# Side-chain swaps in a minibinder against Leptotrichia Csm2

The site on the CRISPR system Cms protein Csm2 from Leptotrichia posed a mixed chemical problem. Its mostly helical surface set aromatic and aliphatic side chains among lysines, glutamates and other polar groups, so a binder had to cover greasy patches while accommodating the charges beside them. The starting design was a 63-residue minibinder that met this surface with two helices. All structures and effects on binding described here were computed predictions, plausible estimates at best, and none was measured.

Target sequence: MGNSKISFSDFKKENNSERRGSNSRNRNGKNIQNNNWNSPKFKVTEIMKEILEKGYRDKSKNVLRKELVSIEAKNIAENMKITNSQLRAFFNELKKLKQKYIDENEKNVDKLHIELLILKSKLEYKKGGKKITNEFSEFMEKNIDIVIKENTIQSYKDFLVFFETVLGYMYGLGGVNNR

Starting binder sequence: MSEKAKQELKELREDFIEYIGMLNHFVKNDAKTPEAVEAAMDLKANGRKEFREDQIRIIEADQ

The predicted pose of the binder on its target:
């Protein structure tokens, strides 16, 4: 059974990436208090509410919703305040969970869900310590909630495609290459 | 001990304390089943092992 993907080793890599990337994420003095509707967290929350209501898939065609992997993913990417290294580390962690609990043993959906719940707790802990942004925490927690509620292997695969799409849009915004 | 090794050990210890604290919080507040508690306890045990191995690695690399 190899190491869990929420291992101390991976946790250290995330913290080390945050230490290295903290200078590139300096948002001091950016205090826009016009209204709550324009905040990045509010925008992420509104998009995730829509995704929760509609789901990942177009039910009539049984394929990923076009809006999910286009405008919704793009708007999420524009509003997430996270370093390239940190985002990639979380994606790699999620891919390791897929390999361990789906690719190698599809009968372990319950164990996958336990790992996702522990990940959700880690996100709350890191948010409290200001190691991750509220926007990214909201994105992750809501998607974990969707996956657990759907209770299917497919919903986790769909989440990973959505995550990868968001990562791709972040690269397109140019911040990823510059650190 | 070099300043580099001192800094690495300090960061390692801080990361380990944070990791264990997170898992303790999960067990106390969020784990709803014996299986979830067991998973967290396994992570703590493996984390303690990895922490010790990393301490040794840093010290040996520094001589």
């Amino acid at each position: 059974m190899g190491n869990s993907k929420i291992s101390f080793s991976d946790f250290k890599k995330e913290n080390n990436s945050e230490r290295r990337g903290s200078n590139s994420r300096n948002r001091n003095g950016k205090n826009i208090q016009n209204n709550n509707w324009n905040s990045p967290k509010f925008k992420v929350t509104e998009i995730m509410k829509e995704i929760l209501e509609k789901g990942y898939r177009d039910k009539s065609k049984n394929v990923l919703r076009k809006e999910l992997v286009s405008i919704e993913a793009k708007n999420i990417a524009e509003n997430m305040k996270i370093t390239n290294s940190q985002l990639r580390a979380f994606f790699n962690e999620l891919k390791k969970l897929k390999q361990k609990y789906i690719d190698e043993n599809e009968k372990n959906v319950d164990k996958l869900h336990i790992e996702l719940l522990i990940l959700k707790s880690k996100l709350e802990y890191k948010k409290g310590g200001k190691k991750i942004t509220n926007e990214f925490s909201e994105f992750m927690e809501k998607n974990i909630d969707i996956v657990i509620k759907e209770n299917t292997i497919q919903s986790y695969k769909d989440f990973l495609v959505f995550f990868e799409t968001v990562l791709g849009y972040m690269y397109g915004l140019g911040g990823v290459n510059n650190r | 001990m070099s300043e580099k090794a001192k800094q690495e050990l300090k960061e390692l210890r801080e990361d380990f304390i944070e990791y264990i604290g997170m898992l303790n919080h999960f067990v106390k507040n969020d784990a709803k089943t014996p299986e979830a508690v067991e998973a967290a306890m396994d992570l703590k045990a493996n984390g303690r092992k990895e922490f010790r191995e990393d301490q040794i690695r840093i010290i040996e690399a520094d001589q």

Each variant was made from the running best and compared with it.

## 1. Gly47Trp

Predicted binding after Gly47Trp was far worse than that of the running best, here the starting design. Gly47, in the binder's second helix, had only grazed target Phe8, and with tryptophan the binder could not be placed reliably. Glycine probably left clearance that a bulky indole would overfill.

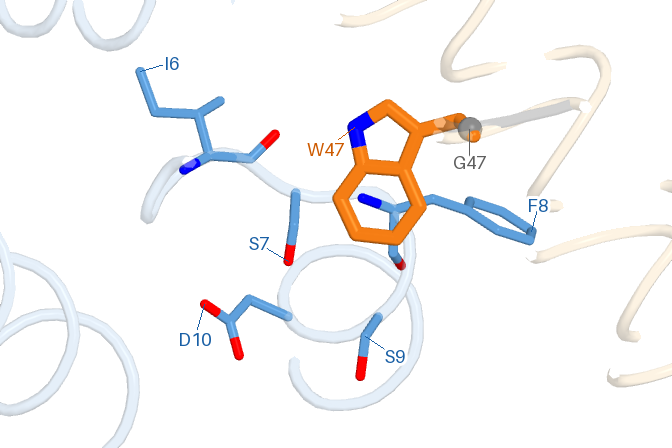
Gly47Trp laid onto the earlier pose near target Ile6, Phe8 and Ser9, with the old residue in gray, the new one in orange and the target's residues in blue. In every panel, a dashed line is a polar contact in that particular model; the text follows the consensus of the predictions, so the two can differ.

## 2. Ala39Arg/Phe51Tyr

The modelled outcome of Ala39Arg/Phe51Tyr for engagement of the target was an improvement. In the second helix, binder Ala39 had scarcely reached target Ile114 and Ile118. Arginine lay against both and formed a salt bridge with target Glu115, while binder position 51 kept its contact with target Phe8. The arginine offered the likelier explanation, although the swaps were not tested separately. Both were carried forward.

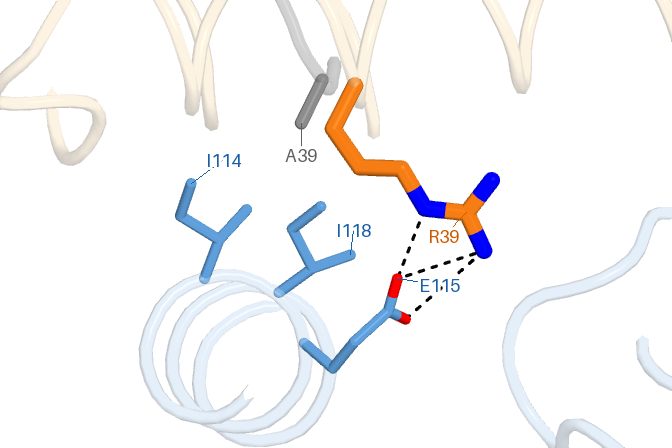
Ala39Arg with target Ile114, Glu115 and Ile118.

## 3. Phe16Met/Glu35Arg

Binding after Phe16Met/Glu35Arg was predicted to be reduced. Position 16, in the binder's first helix, touched target Phe8 with either side chain. In the second helix, Arg35 made fuller contact with target Ile114 than glutamate had, but brought a positive charge close to target Lys111. Repulsion was a plausible cause, though this pair alone could not establish it.

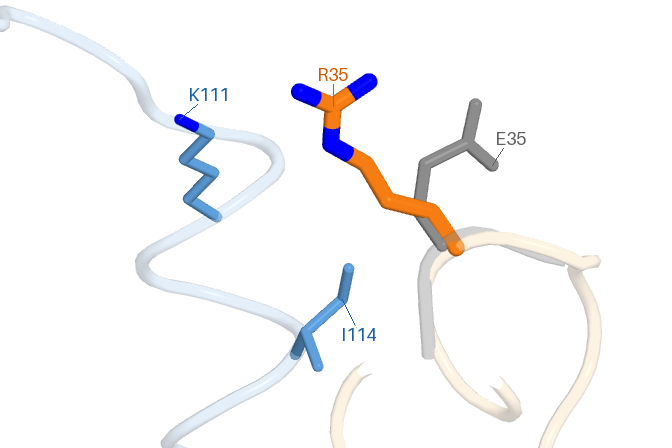
Glu35Arg with target Lys111 and Ile114.

## 4. Ala36Leu

In this binder, Ala36Leu reduced computed binding. Ala36 of the second helix had rested against target Ile114, and leucine reached target Leu117 as well. The added hydrophobic contact did not explain the loss. One possibility was that a small residue let the helix sit more comfortably on the target.

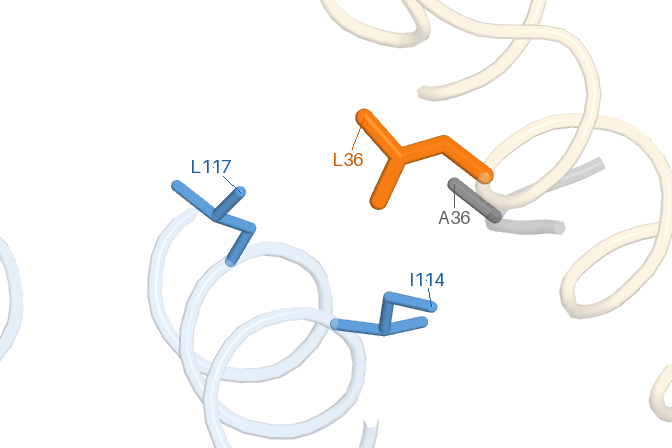
Ala36Leu beside target Ile114 and Leu117.

## 5. Arg39Lys

Of the running best and the Arg39Lys variant, the better predicted binder was the running best. Lysine retained the salt bridge to target Glu115 and the contacts with target Ile114 and Ile118. However, it no longer packed against the glutamate, and its charge lay near target Lys100. A positive charge alone therefore seemed insufficient, and arginine's longer reach and broad guanidinium group may have fitted better.

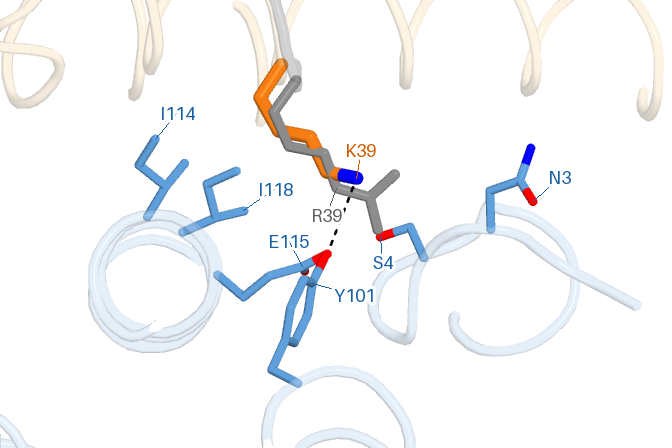
Arg39Lys with target Tyr101, Ile114, Glu115 and Ile118.

## 6. Asp15Glu

The Asp15Glu variant's predicted affinity for the target decreased. In the first helix, binder Asp15 had touched target Phe8, hydrogen-bonded to target Asn15 and paired with target Arg19. Glutamate lay against target Phe8 and Lys12 but made neither polar interaction.

Binder Glu11 also lost its hold on target Arg19, and binder Glu18 its hydrogen bond to target Asn15, although binder Glu50 gained one to the target backbone. An extra methylene apparently disturbed a polar network suited to the shorter acid.

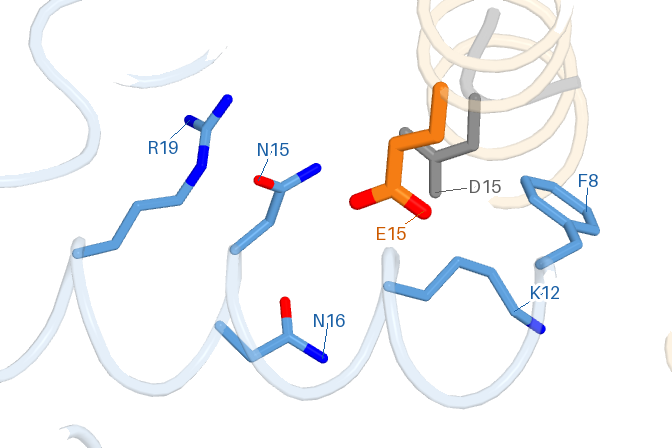
Asp15Glu among target Phe8, Lys12, Asn15 and Arg19.

## 7. Met22Tyr

Modelled binding after Met22Tyr was better than that of the running best, and the swap was carried forward. Both side chains at this first-helix position contacted target Phe11, Lys122 and Tyr125. A rigid ring may have filled the space among two aromatics and the lysine's hydrocarbon stem better than flexible methionine. The gain came even though binder Tyr19 lost its hydrogen bonds to the backbone of target Ile6 and Phe8.

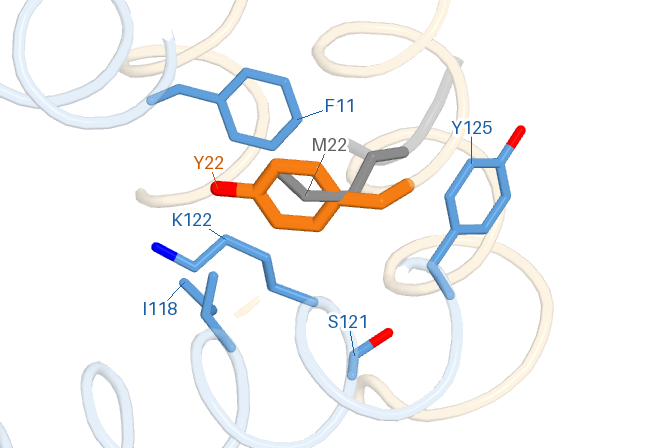
Met22Tyr with target Phe11, Lys122 and Tyr125.

## 8. Phe26Ile

The predicted outcome of Phe26Ile for engagement of the target was a large loss. Phe26, in the binder's first helix, had covered target Leu117, Ile118 and Ser121, whereas the variant had no dependable bound arrangement. Isoleucine preserved hydrophobicity, but its shorter, β-branched shape probably could not span this patch as the flat ring had.

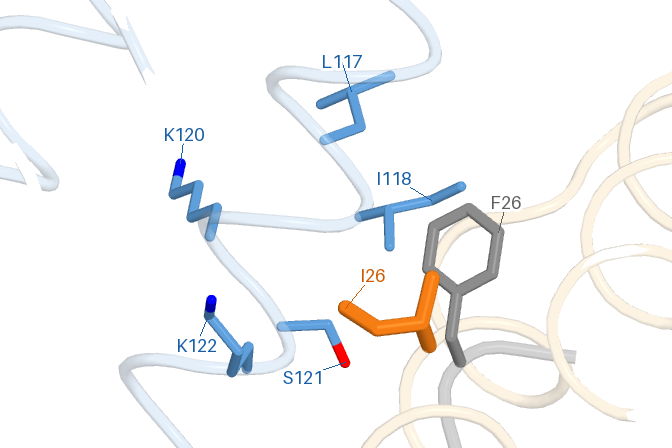
Phe26Ile laid onto the earlier pose beside target Leu117, Ile118 and Ser121.

## 9. Glu18Thr/Tyr19Val

Binding after Glu18Thr/Tyr19Val was predicted to be greatly reduced. In the first helix, binder Thr18 still touched target Phe11 and Tyr125, but lacked glutamate's hydrogen bond to target Asn15 and salt bridge to target Lys131. Binder Val19 kept contact with target Phe8 and Phe11 but not Ser7, and contacts further along the interface shifted. Lost polar partners, reduced aromatic surface and two adjacent β-branched residues in a helix could all have contributed, so neither swap could be singled out.

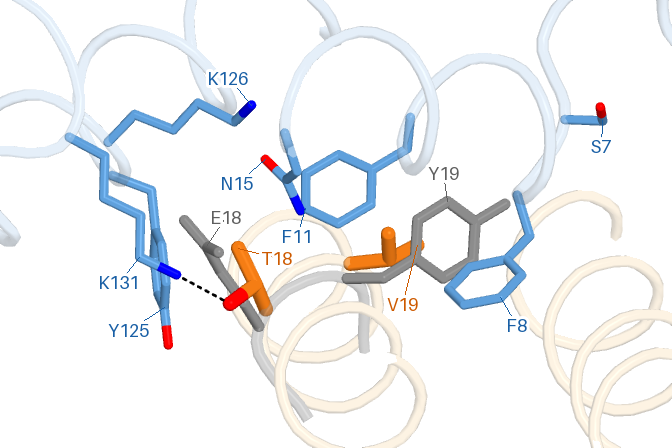
Glu18Thr/Tyr19Val with target Phe8, Phe11, Asn15, Tyr125 and Lys131.

## 10. Leu43Gln

In this binder, Leu43Gln sharply reduced modelled binding. Leu43 of the second helix had leaned on target Ile118, and with glutamine no convincing complex emerged. Because the two side chains are similar in size, the likely cost was placing a polar amide in hydrophobic surroundings.

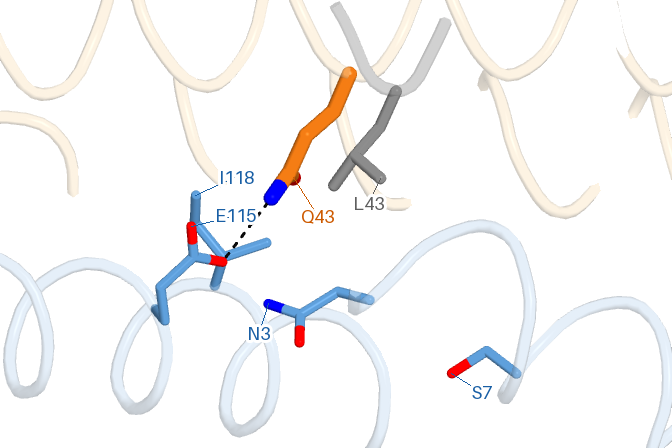
Leu43Gln with target Ser7, Glu115 and Ile118.

## 11. Asp15Phe/Tyr22Met

Between the running best and the Asp15Phe/Tyr22Met variant, the running best was by far the better predicted binder. The variant's position on the target was uncertain. One swap removed the acid that had engaged target Asn15 and Arg19, and the other removed the ring beside target Phe11 and Tyr125. Earlier designs had docked with Met22, which suggested that phenylalanine at the polar position 15 did most of the damage.

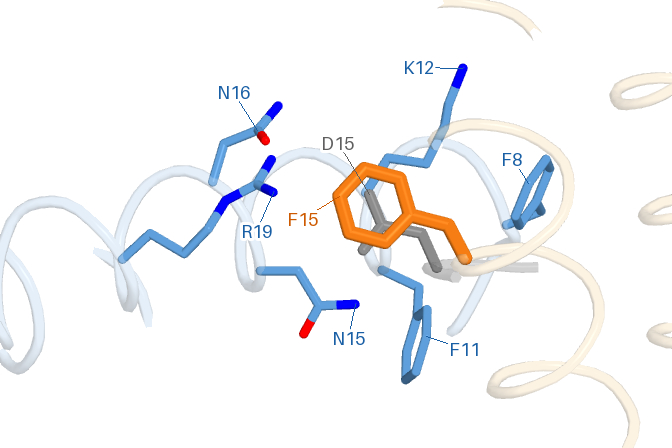
Asp15Phe among target Phe8, Lys12, Asn15 and Arg19.

## 12. Gly21Tyr

The Gly21Tyr variant's computed affinity decreased. Gly21, in the binder's first helix, had only brushed target Tyr125. Tyrosine packed against that ring, and binder Tyr19 regained a hydrogen bond to the target backbone, but binder Asp30 lost its bond to target Ser121. These mixed changes gave no clear explanation, although the added bulk may have shifted the helix.

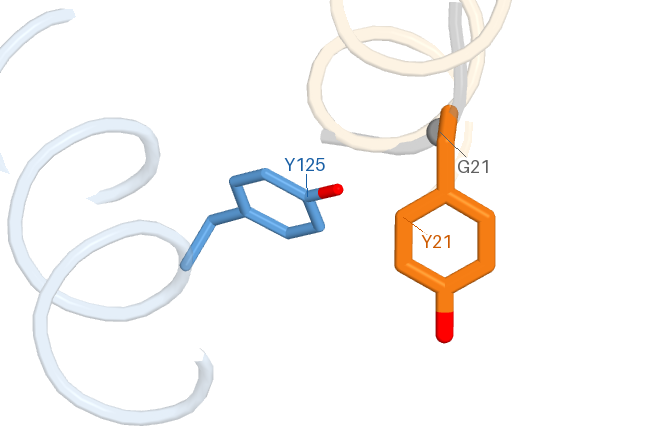
Gly21Tyr beside target Tyr125.

## 13. Gly21Met/Glu35Tyr

Expected binding after Gly21Met/Glu35Tyr was far worse than that of the running best. Binder Gly21 and Glu35 had made only glancing contact with target Tyr125 and Ile114, respectively, yet enlarging both left the binding mode unresolved. The two effects could not be separated, but light contact evidently did not guarantee room for larger residues.

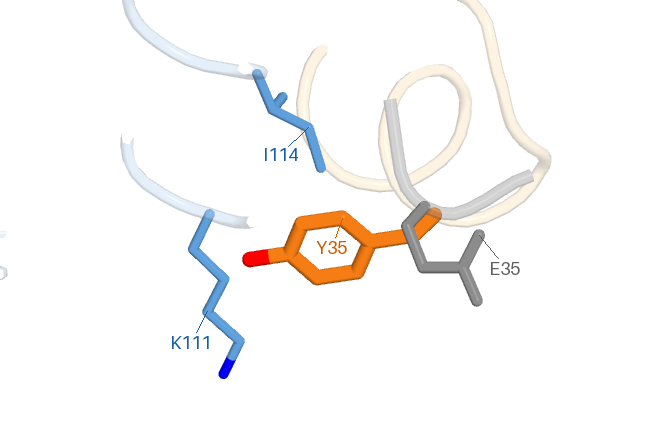
Glu35Tyr laid onto the earlier pose near target Lys111 and Ile114.

## 14. Asp30His

For engagement of the target, Asp30His brought a predicted improvement and was carried forward. Asp30, late in the binder's first helix, had hydrogen-bonded to target Ser121. Histidine instead settled against target Leu117, Lys120 and Ser121 and hydrogen-bonded to target Glu124. Its ring probably suited this spot by combining a packing surface with a donor for the acid. Elsewhere, the backbone of binder Tyr22 bonded to target Ser121, and binder Tyr19 recovered its bonds to the backbone of target Ile6 and Phe8.

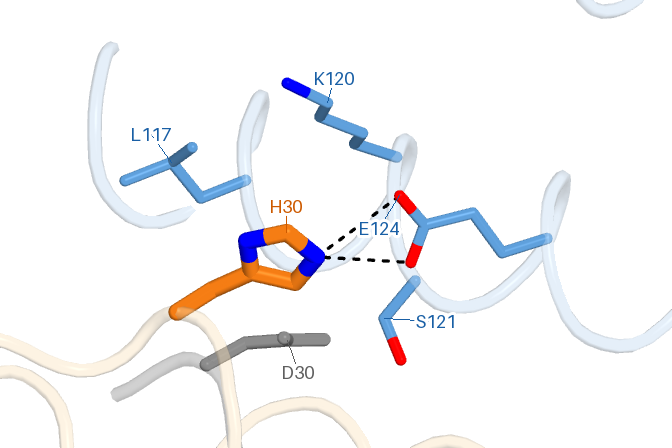
Asp30His with target Leu117, Lys120, Ser121 and Glu124.

## 15. Phe16Met

Predicted binding after Phe16Met alone was about unchanged, and the running best kept phenylalanine. Methionine preserved the contact with target Phe8, suggesting that either hydrophobic side chain could serve, despite some rearranged contacts elsewhere. This pointed to Glu35Arg as the liability in variant 3, with the caveat that the binder had changed in between.

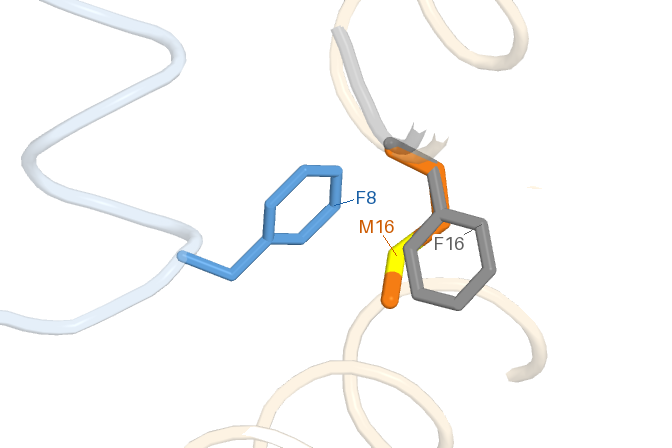
Phe16Met beside target Phe8.

## 16. Arg39Val

In this binder, Arg39Val reduced predicted binding. Valine maintained contact with target Ile114 but could not form the salt bridge to target Glu115. Together with the lysine variant, this implied that the position benefited from both the charge and the shape of arginine.

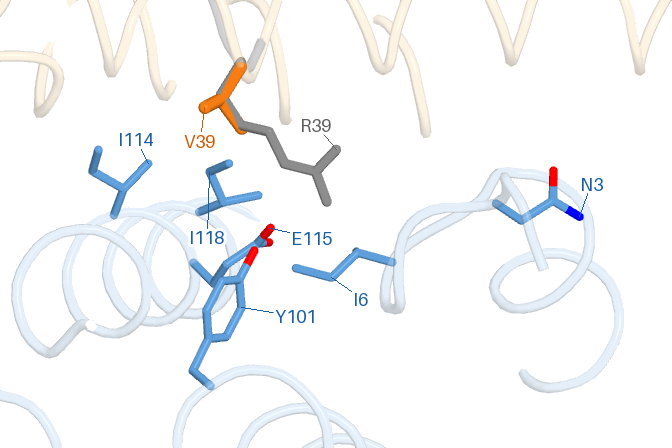
Arg39Val with target Ile114, Glu115 and Ile118.

## The final design and the target's preferences

The best design overall was variant 14, which carried Met22Tyr/Asp30His/Ala39Arg/Phe51Tyr. It was predicted to bind far better than the starting design, and its interface was modelled with confidence.

Final binder sequence: MSEKAKQELKELREDFIEYIGYLNHFVKNHAKTPEAVERAMDLKANGRKEYREDQIRIIEADQ

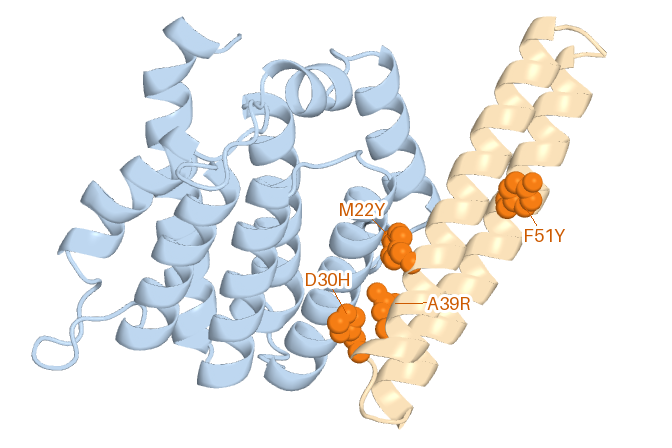
The final complex, with the target in pale blue, the binder in pale orange and the side chains that differ from the start as orange spheres.

The predictions favored a row of rings along the binder's first helix: Tyr19 against target Phe8 and Phe11, Tyr22 against target Phe11, Lys122 and Tyr125, Phe26 over target Leu117 and Ile118, and His30 reaching target Glu124. Hydrophobic binder Leu43 supported this row from the second helix. Binder Tyr51 and Phe16 flanked target Phe8, with methionine an acceptable substitute at position 16.

Around this core, the predictions favored charged residues of matching length: a short acid at binder position 15 for target Asn15 and Arg19, and arginine at binder position 39 for target Glu115. Binder Glu18, changed only as part of a pair, engaged target Asn15, Lys126 and Lys131.

They disfavored bulky replacements for binder Gly21, Ala36 and Gly47, a polar amide at 43, and smaller β-branched residues at 26 or at 18 and 19 together. Less certainly, they also argued against a positive charge at binder position 35, next to target Lys111.